Q: What are the two sequences?

A: The target is the toxin ParE1/3/4 from Falsiroseomonas, or possibly one domain of it: MLRLRFFPAAIADLVDTRAYVADHRPASAGPLVDRLIDRVRLLADHPDAGERLPRLGPGVRRLTEAPYVILYRTTAEEVQVLRILHGARRITRRALPPG

The starting binder is a nanobody of 115 residues: QVQLQESGGGLVQAGGSLRLSCAVSGINVNDATMYWYRQAPGKQRELVAIIIVFDNTNYADSAKGRFTISRDNTKNTVYLQMDNLKPEDTAVYYCNALVRGRDYWGQGTQVTVSS

Predicted complex (target, then binder):
Amino acid sequence: MLRLRFFPAAIADLVDTRAYVADHRPASAGPLVDRLIDRVRLLADHPDAGERLPRLGPGVRRLTEAPYVILYRTTAEEVQVLRILHGARRITRRALPPG
Amino acid sequence: QVQLQESGGGLVQAGGSLRLSCAVSGINVNDATMYWYRQAPGKQRELVAIIIVFDNTNYADSAKGRFTISRDNTKNTVYLQMDNLKPEDTAVYYCNALVRGRDYWGQGTQVTVSS
Repeated sequence: MLRLRFFPAAIADLVDTRAYVADHRPASAGPLVDRLIDRVRLLADHPDAGERLPRLGPGVRRLTEAPYVILYRTTAEEVQVLRILHGARRITRRALPPG
Repeated sequence: QVQLQESGGGLVQAGGSLRLSCAVSGINVNDATMYWYRQAPGKQRELVAIIIVFDNTNYADSAKGRFTISRDNTKNTVYLQMDNLKPEDTAVYYCNALVRGRDYWGQGTQVTVSS
């Protein structure tokens, strides 16, 4: 089982997502955040669950929890959650946090 | 039934420190996303700090470098260590737990920072 690390940008994405959904659909915000976190927990045991995205860099994958996409990268020691983005957004290398 | 009880607030001089505690019952803090919010008189409630799965943390810009969120699983308690306090940190601080899609809130603890 690999360690699971959220990059600061991914945590900020989660906070922003909760705030956005709460403003528009208050009852949906909590359940959505829980679903996103539960999908991320899966990656500690199943780091290969997501679709490979080699155009974004070595080891980069995405895991879908519609309408959101979890961008992550696997290394030998950890799963790194890079971003949590709405699926309508175009995903480029510039969306990835440094490091 | 889930209950959150904040403690550790009080009056402190600018530059001082406080540690807030949020004692949790009815759930395991490891199963929840835990937040600290604050609300000053006449202002909107604002996020201060968050701790999520595997002790991943993040902070509001106003708190970075001065505040630290942590948890102690054996005491089922979440902490907010507040260092180098400023008068603008004066607020009621609230602990919030999100678990299984539901929000639970404590009653809050007053922090007052004097110059």

Residues are numbered sequentially along each chain, not by an antibody scheme. Every structure and outcome here is computed, by comparing predicted complexes, and none is measured.

Q: Where does the nanobody sit?

A: It covers a strand of the target, from Arg3 to Phe6, and two helical stretches, one bearing Ile11, Val15 and Arg18, the other running from Gly30 to Arg41. The binder's CDR2 lies against the strand and nearby hydrophobic side chains, with Asn56 hydrogen bonding to the strand's backbone. CDR3 meets the target around Asp34, and both CDR1 and CDR3 reach its Arg18.

Q: The first candidate is D103Q, in CDR3. How does it fare?

A: It gives a predicted loss. The binder's Asp103 forms a salt bridge with the target's Arg18, whereas glutamine offers only a neutral hydrogen bond. The binder's Val53 also loses its contact with the target's Ile37. The negative charge seems to matter beside this arginine, so the starting design remains the running best.

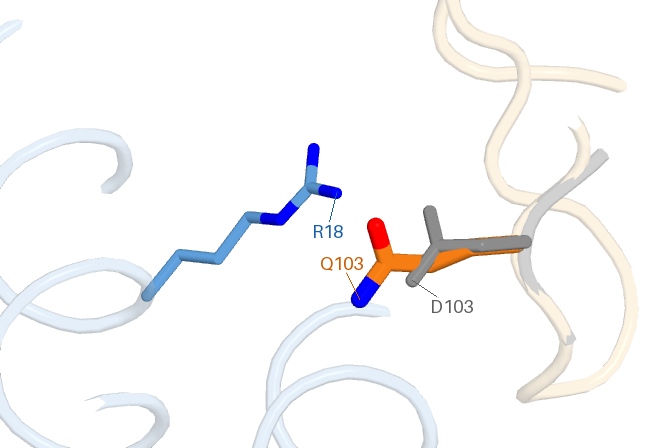
D103Q is shown with the target's Arg18, the old side chain in gray, the new one in orange and the target in blue. Dashes in these pictures mark polar contacts in a single prediction; the text counts only contacts that most of the models share.

Q: What about N58L, in CDR2?

A: It is predicted to be tolerated, with no real change. The binder's Asn58 rests against the target's Ile11, and leucine also reaches Pro8 and Ala12. A hydrophobic side chain looks suited to that patch, yet the added contacts bring no advantage, and the mutation is not kept.

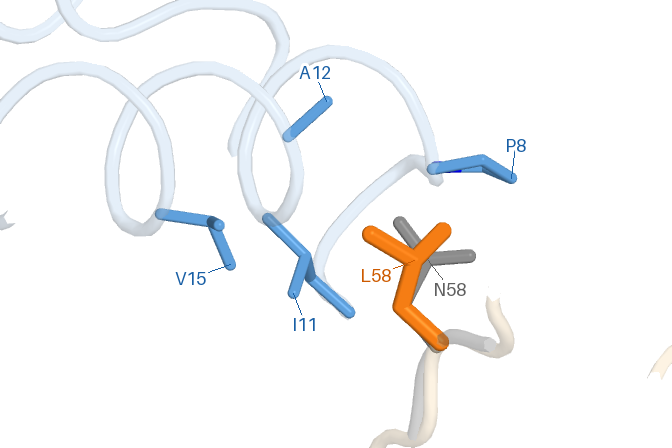
N58L is shown with the target's Pro8, Ile11, Ala12 and Val15.

Q: And T33I in CDR1 together with G101F in CDR3?

A: The pair is predicted to be severely damaging. Beforehand, the binder's Thr33 only grazes the target's Ile37, while Gly101 makes a backbone hydrogen bond to the target's Asp34. Afterwards the model cannot place the nanobody reliably. A ring may not fit where glycine was, but the two mutations cannot be judged separately.

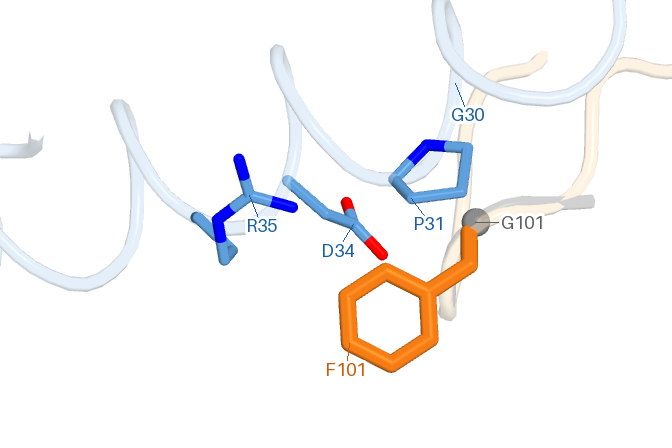
G101F is shown with the target's Gly30, Pro31, Asp34 and Arg35.

Q: What does V99N do in CDR3?

A: The predicted effect is neutral. Valine and asparagine alike just brush the target's Asp34, which suggests that this side chain contributes little. Valine stays.

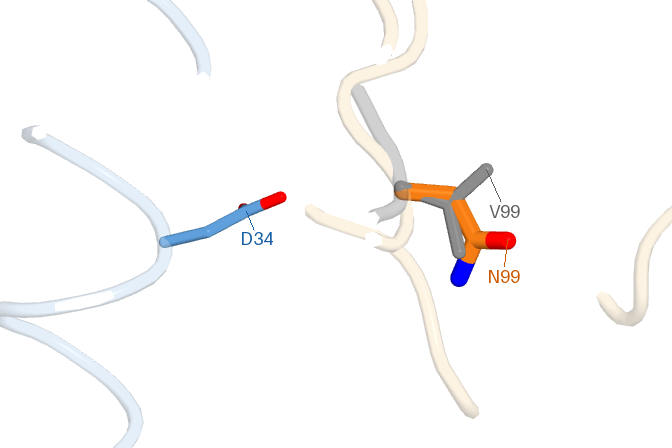
V99N is shown with the target's Asp34.

Q: How about Y35H in CDR1 with L98R in CDR3?

A: That is a large predicted loss. The binder's Tyr35 lies against the target's Arg18 and hydrogen bonds to it, and Leu98 sits on the target's Gly30 and Val33. The candidate has no dependable modelled position, so its contacts are unknown. Putting a positive charge on a nonpolar patch near Arg18 could be costly, though the histidine may also be responsible.

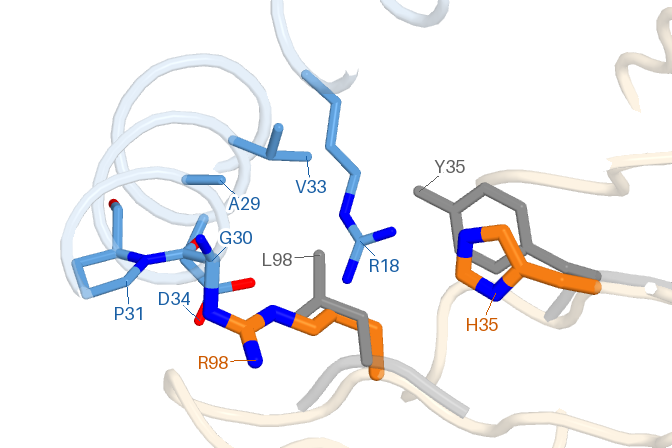
L98R and Y35H are shown with the target's Arg18, Gly30, Val33 and Asp34.

Q: What happens with R100K, in CDR3?

A: It is predicted to make no appreciable difference. The binder's Arg100 hydrogen bonds to the target's Asp34 through the backbone, and lysine preserves both that bond and the positive charge. The running best is unchanged.

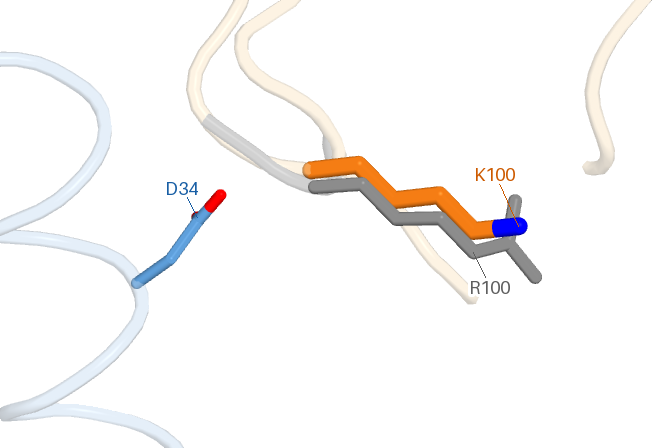
R100K is shown with the target's Asp34.

Q: And T57F, in CDR2?

A: This mutation is predicted to be tolerated, without benefit. The binder's Thr57 hardly meets the target's Ile11, and phenylalanine does no more. The ring presumably points away from the interface, and it is not adopted.

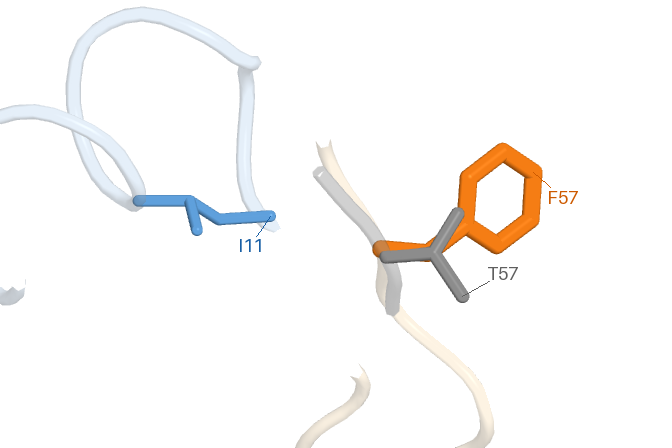
T57F is shown with the target's Ile11.

Q: What does Y35D do in CDR1?

A: It brings a predicted gain. The binder's tyrosine gives up its packing and hydrogen bond with the target's Arg18, and aspartate forms a salt bridge in their place. Together with the loss from D103Q, this suggests that the arginine favors negatively charged partners. This candidate becomes the running best.

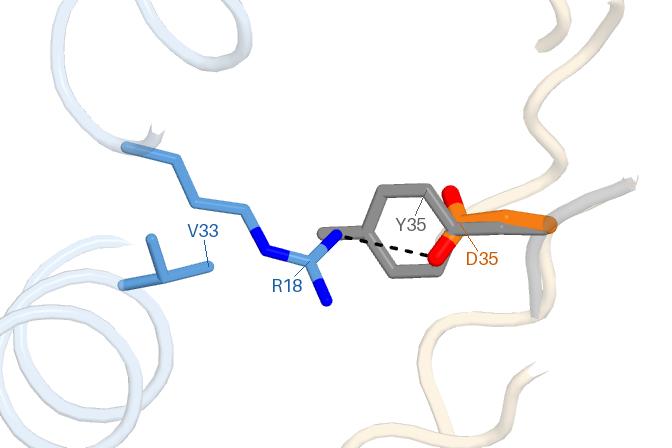
Y35D is shown with the target's Arg18 and Val33.

Q: On that background, how does R100M fare?

A: The prediction is essentially unchanged. Methionine removes the positive charge but retains the backbone hydrogen bond to the target's Asp34. Since arginine, lysine and methionine behave alike, the charge appears dispensable even beside an acidic residue. The binder keeps Arg100.

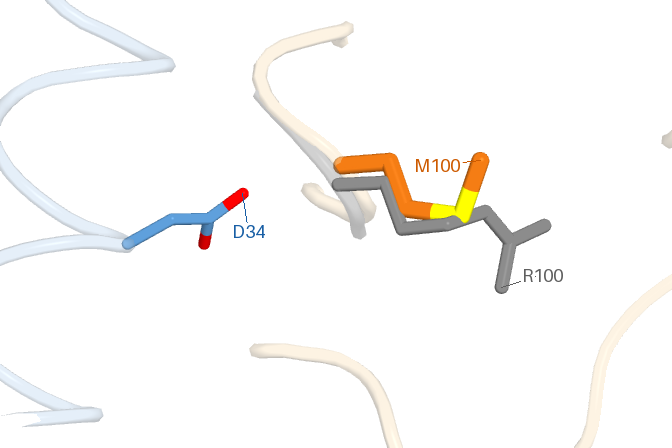
R100M is shown with the target's Asp34.

Q: What about G101N?

A: The predicted effect is strongly negative. The binder's Gly101 makes a backbone hydrogen bond to the target's Asp34, but with asparagine no trustworthy complex emerges. This time the mutation stands alone, so the position itself is sensitive. Glycine may be needed because space is tight, or because the loop takes a backbone shape that other residues resist.

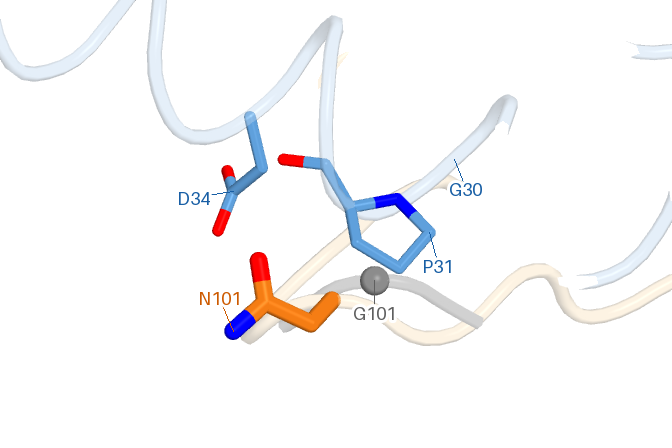
G101N is shown with the target's Gly30, Pro31 and Asp34.

Q: And N58D combined with G101A?

A: Together they give a large predicted loss. The binder's Asp58 contacts the target's Ile11 as asparagine does, while Ala101 keeps the backbone bond to the target's Asp34 and adds contact with Pro31. These contacts do not explain the drop. Losing glycine is a plausible cause given G101N, but a charge against hydrophobic Ile11 could also hurt. Neither mutation is kept.

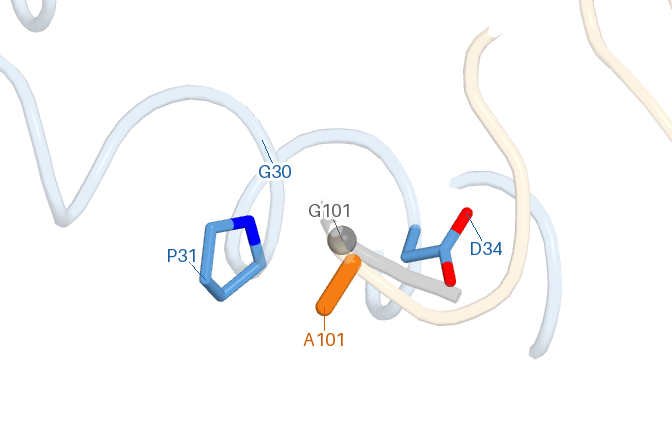
G101A is shown with the target's Gly30, Pro31 and Asp34.

Q: How does N58Y with V99F turn out?

A: The combination is predicted to be advantageous. The binder's Tyr58 spreads beyond the target's Ile11 onto Ala12 and Val15, while Phe99, like valine, only skims the target's Asp34. Elsewhere, the binder's Leu98 gains contact with Asp34, and its Ile50 loses contact with Val15.

The tyrosine ring may cover the helix especially well, reaching Val15 where leucine does not. Neither mutation appears alone, however, so the credit belongs to the pair. Both join Y35D in the running best.

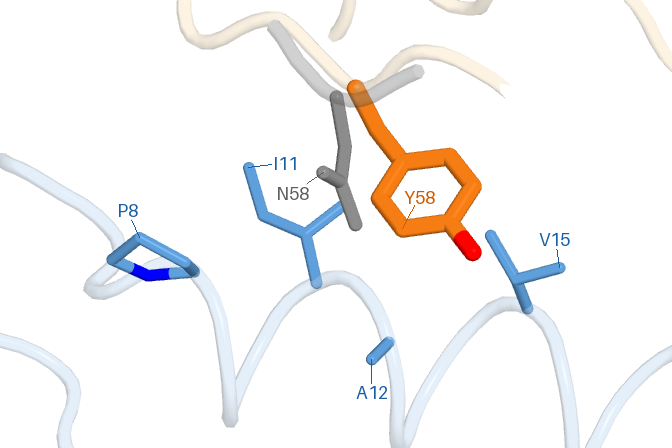
N58Y is shown with the target's Pro8, Ile11, Ala12 and Val15.

Q: What is the effect of L98F, in CDR3?

A: It is predicted to be very damaging. The binder's Leu98 nestles against the target's Gly30, Val33 and Asp34. Phenylalanine keeps the first two contacts but trades Asp34 for Arg18, and the binder's Val53 comes away from the target's Ile37. The ring may be too bulky and shift the nanobody, which would also fit the loss in the candidate containing L98R. Leucine stays.

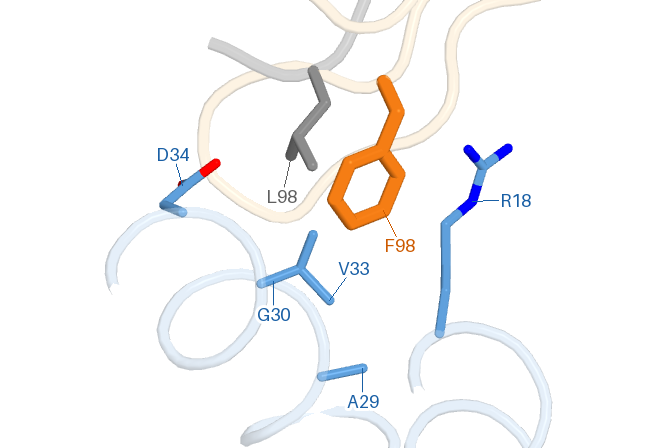
L98F is shown with the target's Arg18, Gly30, Val33 and Asp34.

Q: And F54I, in CDR2?

A: The predicted effect is negative. In the running best, the binder's Phe54 lies on the target's Leu4 and Ala44. Isoleucine touches Leu4 and Phe6 instead, and the contact between the binder's Val53 and the target's Ile37 is again lost. A branched side chain may sit awkwardly in this loop, and it is not carried forward.

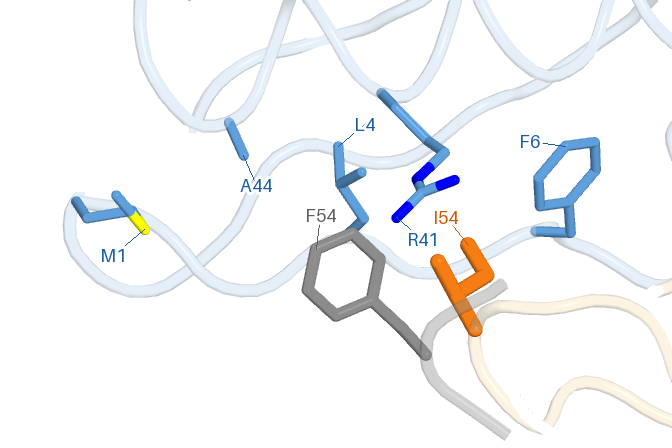
F54I is shown with the target's Leu4, Phe6, Arg41 and Ala44.

Q: What does R100K do in the current running best?

A: Once more it is predicted to be tolerated, with no gain. The backbone hydrogen bond to the target's Asp34 persists with either side chain, and the binder retains arginine.

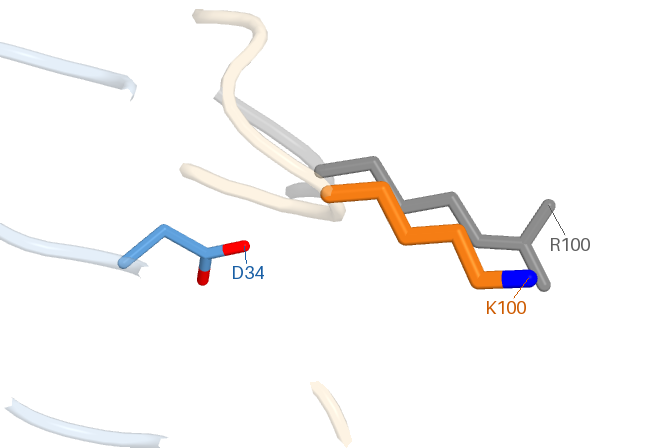
R100K is shown with the target's Asp34.

Q: How does F54D fare?

A: The predicted effect is positive. The binder's Asp54 gives up phenylalanine's contact with the target's Ala44, but stays against Leu4 and adds a hydrogen bond to its backbone. The binder's Val53 now reaches Leu4 as well. A short polar side chain can apparently engage the strand's backbone, which neither phenylalanine nor isoleucine can do. This candidate becomes the running best.

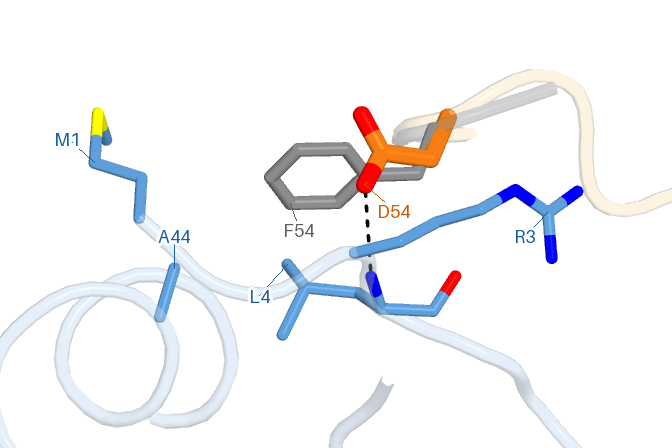
F54D is shown with the target's Met1, Arg3, Leu4 and Ala44.

Q: Which design is best overall?

A: The one carrying Y35D, F54D, N58Y and V99F. It shows a large predicted gain over the start, and its interface is modelled with confidence, though real binding is unknown.

Its sequence is: QVQLQESGGGLVQAGGSLRLSCAVSGINVNDATMDWYRQAPGKQRELVAIIIVDDNTYYADSAKGRFTISRDNTKNTVYLQMDNLKPEDTAVYYCNALFRGRDYWGQGTQVTVSS

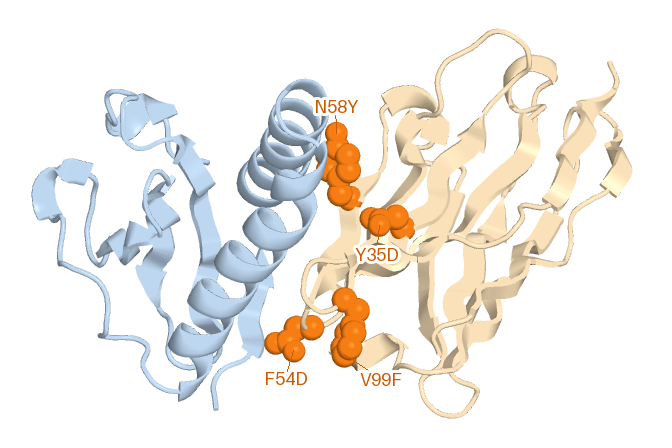
The whole final complex is shown with the target in pale blue, the binder in pale orange and the side chains that differ from the start as orange spheres.

Q: What does this target want from a binder?

A: The predictions favor acidic partners for the target's Arg18, supplied by the binder's Asp35 and Asp103, with a hydrogen bond from Asn96. Along the target's strand, they favor short polar side chains, the binder's Asp54 and Asn56, that bond to the backbone of Leu4 and Phe6.

The binder's Ile52 and Val53 provide hydrophobic cover for the target's Phe6 and Ile37, and its Leu47 and Tyr58 cover the helix around Val15, although Tyr58 is supported only together with Phe99. In CDR3, the predictions favor leucine at 98 and glycine at 101, with the backbone of 100 and 101 bonding to the target's Asp34. The side chains at binder positions 57 and 100 seem to matter little.

The predictions argue against neutralizing the binder's Asp103, enlarging Leu98, replacing Gly101 or putting isoleucine at 54. Extra contacts alone do not guarantee a predicted gain.